# Replacements in a minibinder against a phosphorylated carbohydrates phosphatase

Target sequence, from the Erysipelotrichales phosphatase (possibly a single domain of it): MNNIKLVIFDVDGLILDTESVWQKAWQIVGEDYGIKNLGTTIFLDLIGINGKDVESILHEKLSYISNPLELLTSVKRKGQELLNTKIDIKPGVFELLDFLDQNNIKKAVATATPRQSTFGRLKKLNLWDRFDFVLCGDEVLKRKPNPEIYLNIVKEMNISKDECLILEDSKVGVKAAFNADIPCIMVPDLLLPTKEEEAKTYSIVNNLYDVKKILGDLLSS

Starting binder, 65 residues: NKLELMIEIVEIFPDDAPDYIDDMLEYVKENPEAFTEEIYEQFEAIFAQSKEAAEKFKKFLEENQ

In silico complex, binder last:
């Protein structure tokens, strides 16, 4: 991994602290339903799992609940309400973007979120114009861990895979990067990485400041 | 009802559409009276924000109309 010309960013859990908002939504609904661990152990087991699989897991873990679809709908409604209120930017985002600008490294976004929401959130936070290209969930056929979103960015930007670096917070995102055969640094959000992520990434670091340091070291060599 | 809950989930999170579309289409196939003009318009709206779901919905309409 050298001669990096493009850094591709995920959004949720990497740029934006959206998982904390979701965790709060699960906690609130858990209190409403009398389920103590809904916003804790259950929520953490569900991170990165697709919507219908979540319903099946809720049915399995909470066999006494008569309508897990209603529970899931309540959580999603609450989460959307909270997301419309405030979303915090993860530490080190602006510092890394400034560093990339200073070194003439292009920046792209690969997000599962639809374009309209992505634009609204990133524009409000003064982040939208910092990226040279943005590809959103409604613009690809297959979701992560399918590599489509990353492969489409590489094609559009006309940059070699080995000159790209993917930044991800999630296990499914790391898997998508691995399936794309593009180098990845993982910056875990709420879930601890396993041996699988260690094997599939260039590095696992604590925050975006660590990413900046790695890129600085590579550029100096 | 189940259909209304699935519609609401996908309205909030269009990326979840591929997870629910088969169940939604099976529901209306088994309950043709539920596939009103209003429901058709809701399906068009929610599936349009997911390429996978939009393609599957188009194929459903071709095969069942």
């Amino acid at each position: 991994m050298n001669n990096i010309k493009l850094v591709i960013f995920d959004v949720d859990g990497l740029i934006l602290d959206t998982e904390s908002v979701w965790q709060k939504a699960w906690q609130i609904v858990g209190e409403d339903y009398g389920i103590k661990n809904l916003g804790t152990t259950i929520f953490l087991d569900l991170i990165g799992i697709n919507g219908k699989d979540v319903e099946s897991i809720l049915h399995e873990k909470l066999s006494y609940i008569s309508n897990p679809l209603e529970l899931l709908t309540s959580v999603k409604r609450k989460g959307q309400e909270l997301l419309n209120t405030k979303i915090d930017i993860k530490p080190g985002v602006f510092e890394l973007l400034d560093f990339l600008d200073q070194n003439n490294i292009k920046k792209a976004v690969a997000t599962a979120t639809p374009r309209q929401s992505t634009f609204g959130r990133l524009k409000k936070l003064n982040l939208w114009d910092r990226f040279d290209f943005v590809l959103c969930g409604d613009e690809v056929l297959k979701r992560k861990p399918n590599p489509e979103i990353y492969l489409n960015i590489v094609k559009e930007m006309n940059i070699s895979k080995d000159e790209c670096l993917i930044l991800e917070d999630s296990k499914v995102g790391v898997k998508a990067a691995f399936n794309a055969d593009i180098p990845c640094i993982m910056v875990p959000d709420l879930l601890l990485p396993t041996k699988e992520e260690e094997a599939k990434t260039y590095s696992i670091v604590n925050n975006l400041y660590d990413v900046k340091k790695i890129l600085g070291d590579l550029l100096s060599s | 009802n189940k259909l209304e809950l699935m519609i609401e989930i996908v309205e909030i999170f269009p990326d979840d559409a591929p997870d629910y579309i088969d169940d939604m289409l099976e529901y209306v196939k088994e309950n043709p009276e539920a596939f009103t003009e209003e429901i058709y318009e809701q399906f068009e709206a929610i599936f349009a924000q997911s390429k996978e779901a939009a393609e599957k919905f188009k194929k459903f309409l071709e095969e069942n109309q």

All structures and binding outcomes described here came from computation, not from experiment.

## The site

The starting binder's first helix lay along the target helix carrying Leu69, Thr73, Lys76, Arg77 and Gln80, and the following loop reached target Trp22. Its second helix met target Gly51, Lys52, Pro114 and Arg143, while its fourth touched the target stretch from Glu139 to Leu141.

Each trial made two replacements in the binder and was compared with the reference, meaning the best design up to that point.

## The first helix and its neighbours

Trial 1 put valine in place of Ile9 and arginine in place of Tyr20, and predicted binding was essentially unchanged. The binder shifted on the target. Ile9 had rested on target Thr73 and Lys76, whereas the valine met target Val54. Arg20 exchanged the tyrosine's contacts with target Gly51 for a salt bridge to target Glu55, and binder Glu8 lost its bridge to target Arg77. The starting design remained the reference.

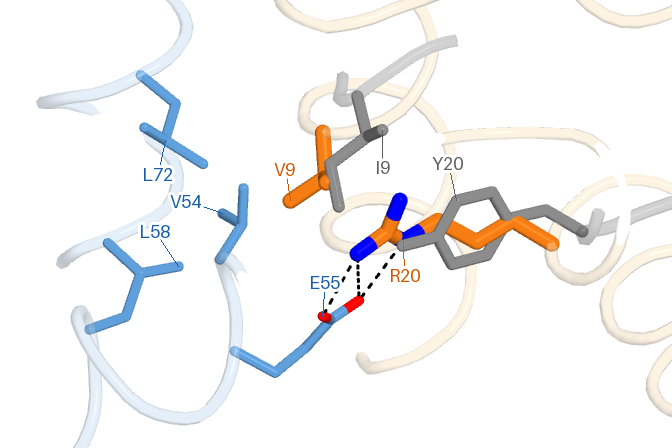
Valine in place of Ile9 and arginine in place of Tyr20, with the old binder laid onto the new pose: old side chains are gray, new ones orange, and target Val54, Glu55, Leu58 and Leu72 blue. The close-ups each come from a single predicted structure, whose polar contacts are dashed; the text counts only contacts that most of the models share.

With glutamate in place of Asp23 and valine in place of Lys51, trial 2 left predicted affinity about level. Asp23 had paired with target Lys52, but the longer glutamate sat near the like charge of target Glu55. Val51 kept only target Leu141, losing the lysine's contacts with target Glu139 and Val140. These contacts seemed dispensable, and neither replacement was kept.

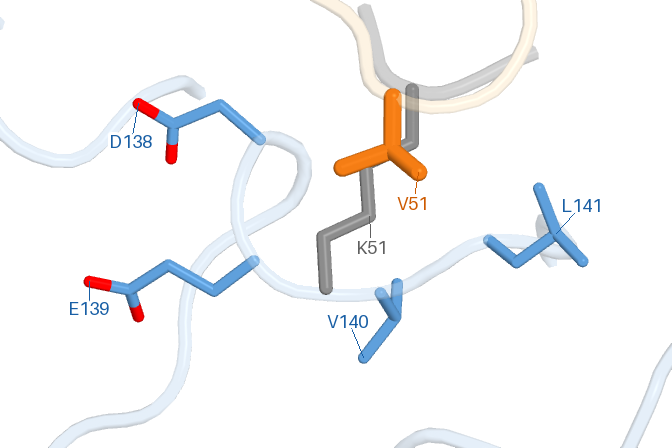
Valine in place of Lys51, beside target Asp138, Glu139, Val140 and Leu141.

Trial 3 introduced leucine in place of Ile9 and glutamate in place of Asp15. Predicted binding was much stronger. Where the isoleucine had touched target Thr73 and Lys76, the leucine packed against target Leu72. Leucine branches farther from the backbone and favors helices, which may have seated it better on this nonpolar patch. Glu15 retained the backbone hydrogen bond to target Arg143 but no longer packed against it. The pair became the new reference, with the credit undivided.

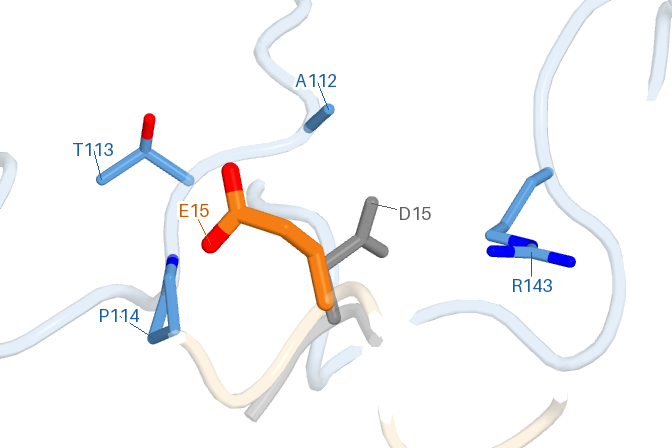
Glutamate in place of Asp15, with target Ala112, Thr113, Pro114 and Arg143.

In trial 4, leucine in place of Met6 and lysine in place of Glu52 made the modelled interaction far weaker. Leu6 settled against target Leu69, which the methionine had only grazed. The new lysine, however, had no lasting contact where the glutamate had lain on target Leu141. Binder Pro14 and Pro18 also came away from target Pro114 and Arg143, respectively. One added hydrophobic contact apparently could not offset these losses, and the variant was dropped.

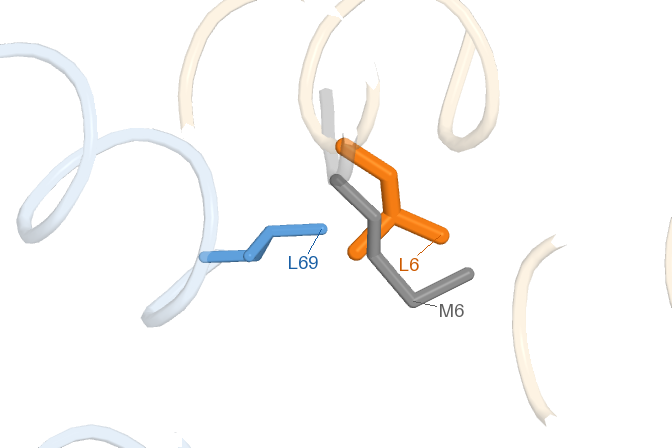
Leucine in place of Met6, next to target Leu69.

Trial 5 used arginine in place of Lys2 and valine in place of Ile12, and predicted affinity was higher. The lysine had scarcely reached target Leu69; the arginine packed on it and formed a salt bridge with target Glu55. Val12 stayed against target Lys76 and Arg77, and a backbone hydrogen bond replaced the packing on target Gln80. Binder Leu9 gained target Leu69 and Lys76, suggesting a closer fit of the first helix, though some contacts elsewhere lapsed. Both replacements were carried forward.

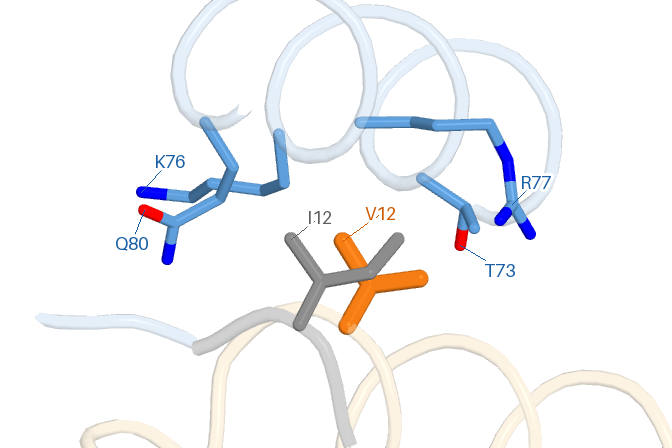
Valine in place of Ile12, among target Thr73, Lys76, Arg77 and Gln80.

Phenylalanine in place of Leu5 and lysine in place of Glu55 made up trial 6, where predicted binding hardly moved. The ring extended the leucine's contact with target Leu69 to target Asn67 and Glu70, polar neighbours that may offer it little. Binder position 55 lay on target Leu141 with either charge, probably through the carbon portion of the side chain. The reference stood.

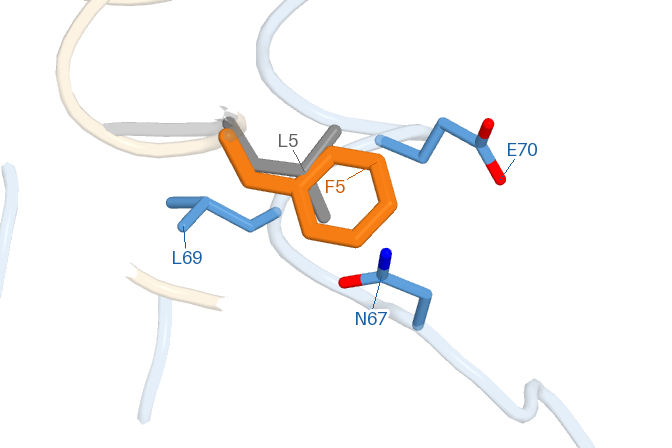
Phenylalanine in place of Leu5, near target Asn67, Leu69 and Glu70.

## Around target Thr73, Arg77 and Arg143

Trial 7, with tyrosine in place of Glu8 and tryptophan in place of Pro18, was far less likely to bind, by the model. Glu8 had touched target Thr73 and paired with target Arg77, while Pro18 had rested on target Arg143. The variant could not be placed reliably, so its contacts are unknown. Two bulky rings may have been hard to accommodate, and both were discarded.

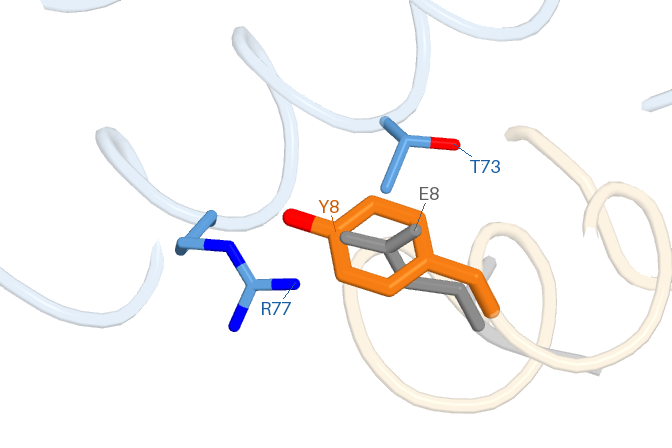
Tyrosine in place of Glu8, with the variant laid onto the earlier design's pose beside target Thr73 and Arg77.

For trial 8, the binder received lysine in place of Glu8 and phenylalanine in place of Asp19. Predicted affinity stayed about the same. The salt bridges to target Arg77 and Arg143 both disappeared. Lys8 only brushed the target, but Phe19 spread over target Asn50, Gly51 and Arg143. Ring packing may have compensated, and neither bridge appeared essential. The reference was retained.

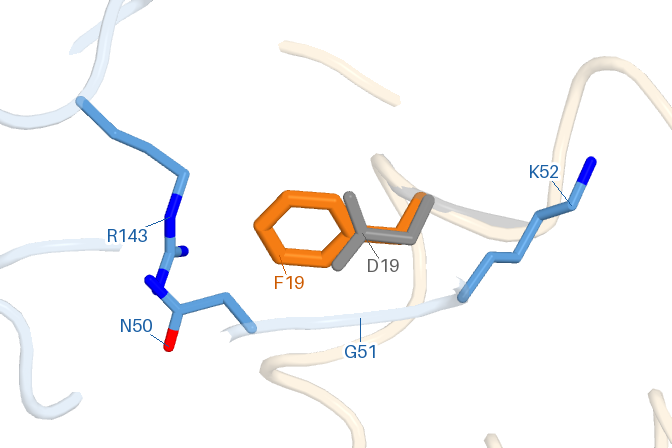
Phenylalanine in place of Asp19, with target Asn50, Gly51, Lys52 and Arg143.

Trial 9 combined phenylalanine in place of Leu9 with lysine in place of Phe13, and predicted binding was sharply reduced. No trustworthy pose emerged. Leu9 had nestled among target Leu69, Leu72, Thr73 and Lys76, where a ring might be too large. Phe13 had covered target Trp22 and Lys76, where lysine would remove an aromatic partner and bring like charges together. Either could explain the loss, and neither was kept.

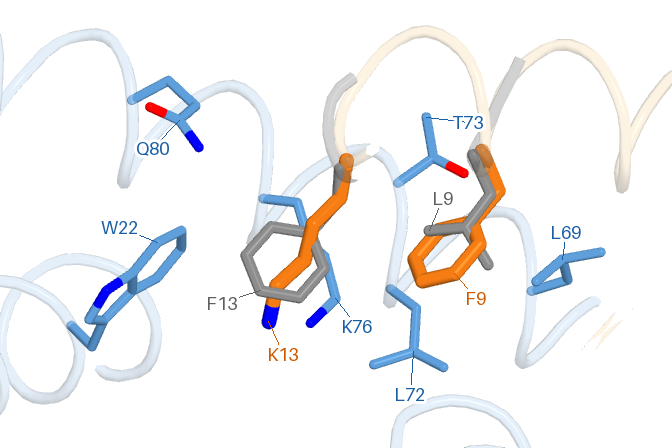
Phenylalanine in place of Leu9 and lysine in place of Phe13, with target Trp22, Leu69, Leu72, Thr73, Lys76 and Gln80.

Alanine in place of Glu8 and arginine in place of Glu52 gave much lower predicted affinity in trial 10. Again the binder's placement was uncertain. Alanine cannot pair with target Arg77, but trial 8 had tolerated losing that bridge. Suspicion therefore also fell on position 52, made positive here as in trial 4, although its glutamate only skimmed target Val140 and Leu141. The reference was unchanged.

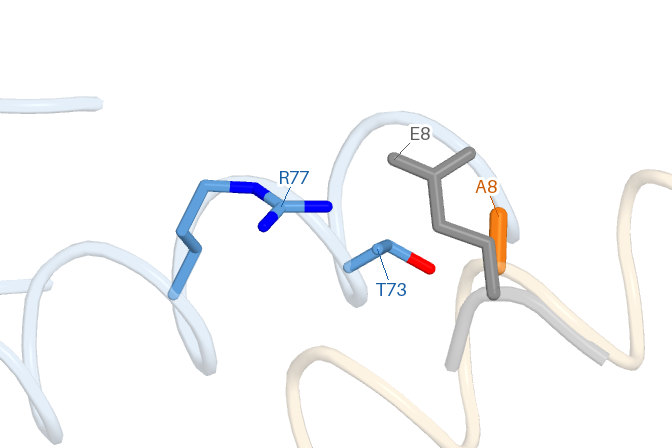
Alanine in place of Glu8, with the variant laid onto the earlier design's pose near target Thr73 and Arg77.

## The Leu72 patch and the flanking contacts

Trial 11 carried isoleucine in place of Leu9 and leucine in place of Lys51. The modelled interaction got weaker. Ile9 kept target Leu69, Leu72 and Thr73 but lost target Lys76, while Leu51 added target Glu139 to the lysine's packing on Val140 and Leu141. Binder Tyr20 also lost its hydrogen bond to target Glu55. Branching near the backbone at position 9 may have altered how the binder sat, and the pair was set aside.

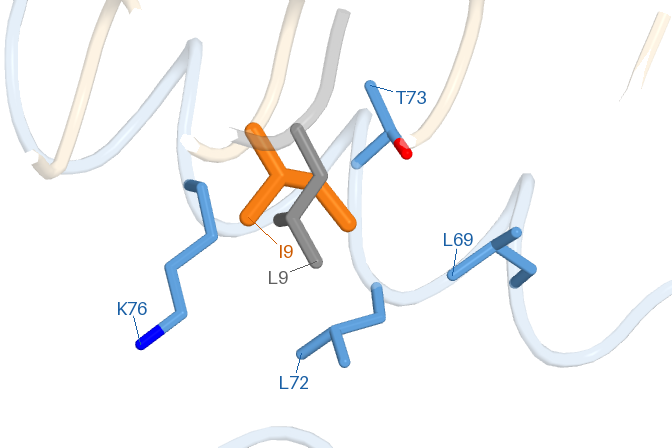
Isoleucine in place of Leu9, against target Leu69, Leu72, Thr73 and Lys76.

Trial 12 tested leucine in place of Tyr20 and histidine in place of Glu52; predicted binding was far weaker. The tyrosine had spanned target Gly51, Lys52 and Leu69 and hydrogen-bonded to target Glu55. Leucine made no stable contact, perhaps lacking the reach and polar tip that tyrosine and the arginine of trial 1 share. His52 gained a hydrogen bond to the backbone of target Leu141, but binder Arg2 and Leu9 left target Leu69. Neither replacement was adopted.

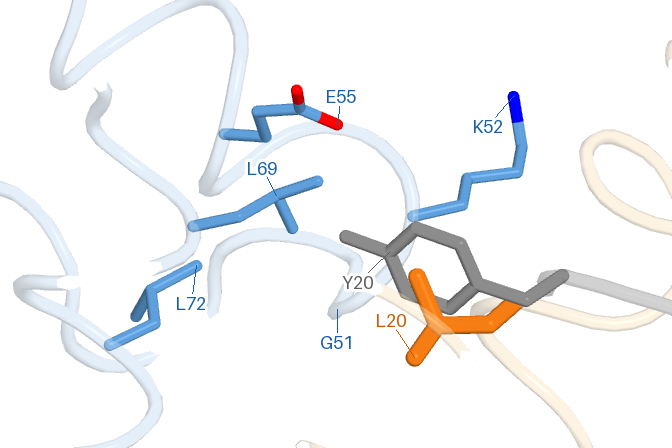
Leucine in place of Tyr20, with target Gly51, Lys52, Glu55, Leu69 and Leu72.

Threonine in place of Val12 and glutamate in place of Asp23 left predicted binding roughly unchanged in trial 13. Threonine, similar in shape to valine, preserved the packing on target Lys76 and Arg77 and the backbone hydrogen bond to target Gln80. This time Glu23 maintained the salt bridge to target Lys52. These conservative replacements were not carried forward.

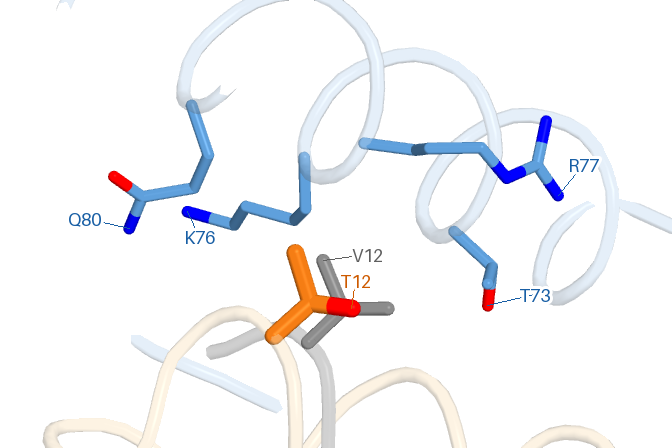
Threonine in place of Val12, beside target Thr73, Lys76, Arg77 and Gln80.

In trial 14, threonine in place of Leu9 came with tryptophan in place of Lys51, and predicted affinity was lower. Thr9 hydrogen-bonded to target Thr73 but gave up all of the leucine's packing, probably a poor exchange on a largely nonpolar patch. Trp51 covered target Glu139 as well as Val140 and Leu141, much as leucine had in trial 11. The reference held.

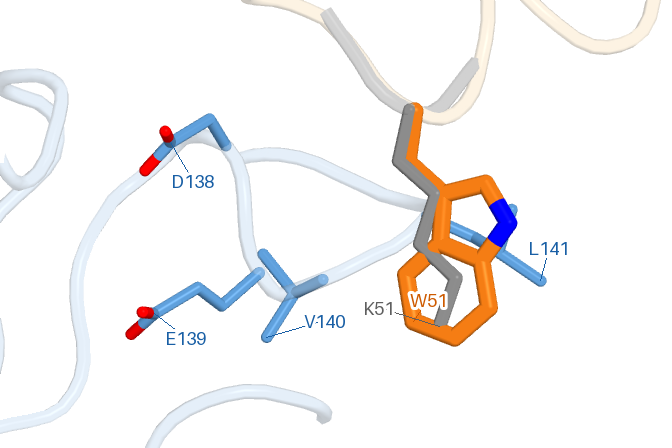
Tryptophan in place of Lys51, with target Asp138, Glu139, Val140 and Leu141.

## Target Trp22, Lys76 and their surroundings

Trial 15 placed tyrosine in place of Phe13 and glutamate in place of Asp23. Predicted binding was improved. The tyrosine lay on target Trp22 and Lys76 just as phenylalanine had, and Glu23 kept the bridge to target Lys52. Elsewhere, binder Glu52 gained packing on target Leu141 and binder Glu15 lost its backbone hydrogen bond to target Arg143. These contacts did not clearly explain the gain. Glu23 had featured in two neutral trials, which pointed toward the tyrosine without isolating it. This design became the reference.

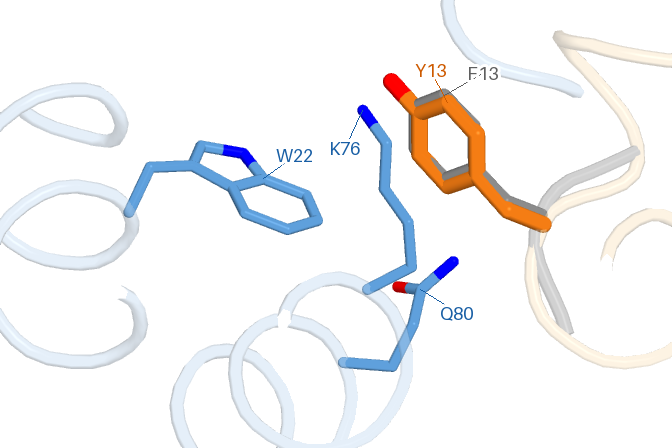
Tyrosine in place of Phe13, near target Trp22, Lys76 and Gln80.

With threonine in place of Val12 and aspartate in place of Tyr13, the trial 16 variant was less likely to bind, by the model. Asp13 formed a salt bridge with target Lys76 but abandoned target Trp22. Thr12 packed on target Gln80 instead of Arg77, and binder Leu9 lost target Leu69 and Lys76. Since trial 13 had tolerated the threonine, the missing ring was the likelier cause. The reference stayed.

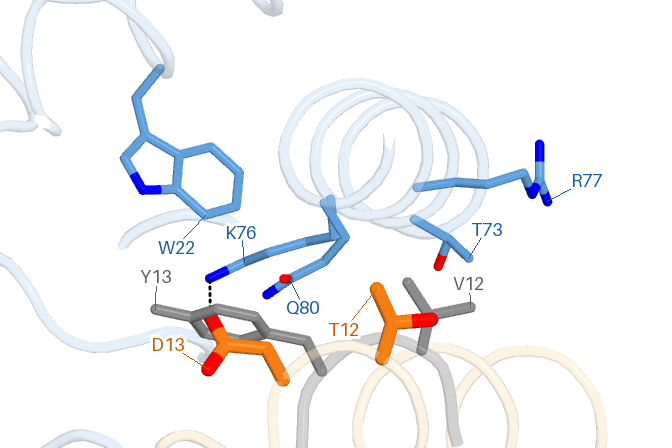
Threonine in place of Val12 and aspartate in place of Tyr13, with target Trp22, Thr73, Lys76, Arg77 and Gln80.

Trial 17 put glutamate in place of Arg2 and glycine in place of Asp19, and the modelled interaction became much weaker. Glu2 had no persistent partner, forfeiting the arginine's packing on target Leu69 and its bridge to target Glu55, which would tend to repel an acid. Gly19 lost the aspartate's contacts with target Gly51 and Arg143 and only grazed target Lys52. Unlike phenylalanine in trial 8, glycine offered no substitute surface, and it may also have loosened the helix. Both were discarded.

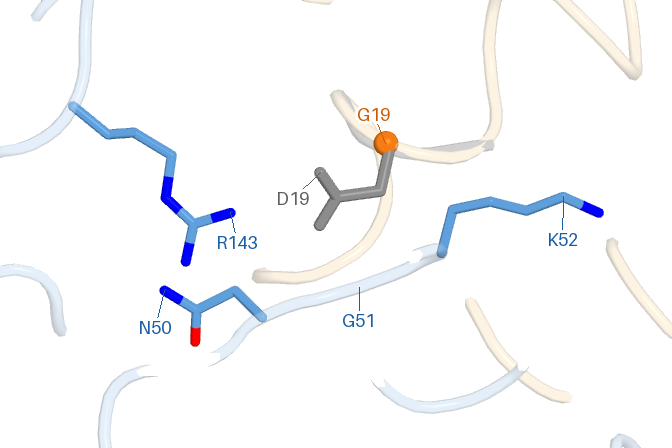
Glycine in place of Asp19, with target Asn50, Gly51, Lys52 and Arg143.

Trial 18 restored isoleucine in place of both Leu9 and Val12. Predicted binding was reduced. Ile9 kept target Leu72, Thr73 and Lys76 but lost target Leu69, while Ile12 added packing on target Gln80. Farther away, binder Tyr20 lost its hydrogen bond to target Glu55, and binder Lys51 parted from target Asp138 and Glu139. The result was consistent with a preference for leucine at position 9, and the reference was kept.

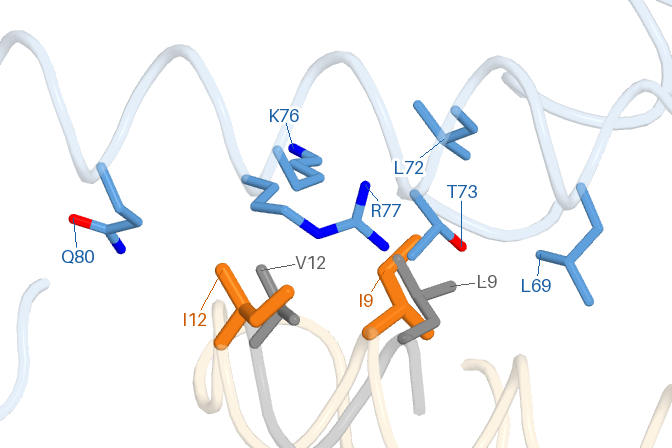
Isoleucine in place of both Leu9 and Val12, with target Leu69, Leu72, Thr73, Lys76, Arg77 and Gln80.

## The whole interface

The best design overall came from trial 15. It carried Arg2, Leu9, Val12, Tyr13, Glu15 and Glu23, had a confidently modelled interface, and showed much higher predicted affinity than the start.

Final binder: NRLELMIELVEVYPEDAPDYIDEMLEYVKENPEAFTEEIYEQFEAIFAQSKEAAEKFKKFLEENQ

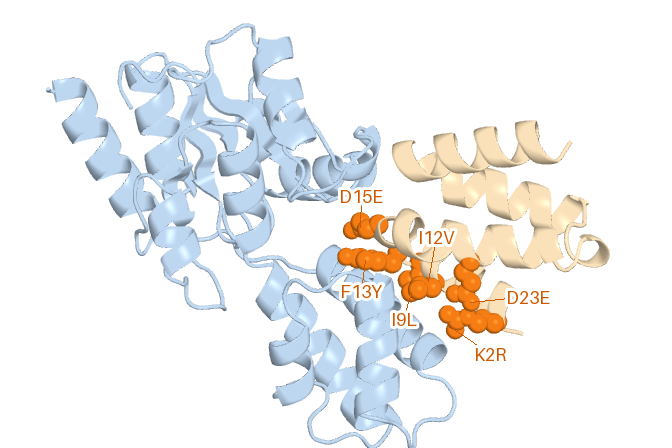
The whole final complex, with the target pale blue, the binder pale orange, and side chains that differ from the start as orange spheres.

Because replacements came in pairs, preferences at single positions are inferences. At the centre, the predictions favor leucine at binder position 9 against target Leu69, Leu72, Thr73 and Lys76, a compact residue such as valine at 12, and an aromatic ring, preferably tyrosine, at 13 against target Trp22.

Around that centre, they favor arginine at binder position 2 and a long, polar-tipped side chain such as tyrosine at 20, both reaching target Glu55. Position 19 appears to need a side chain that engages target Arg143, whether by charge or by packing. Glutamate suits position 15 beside target Pro114 and position 23 opposite target Lys52. Glutamate is also the safest choice at binder position 52, since every variant that replaced it had far weaker predicted binding, though its light contact does not explain why.

The predictions argue against β-branched or aromatic residues at binder position 9, charged residues at 13, an acid at 2, glycine at 19, leucine at 20, and bulky rings at 8 and 18 together. Extra contacts from larger hydrophobic residues at 5 or 51 came with no predicted benefit.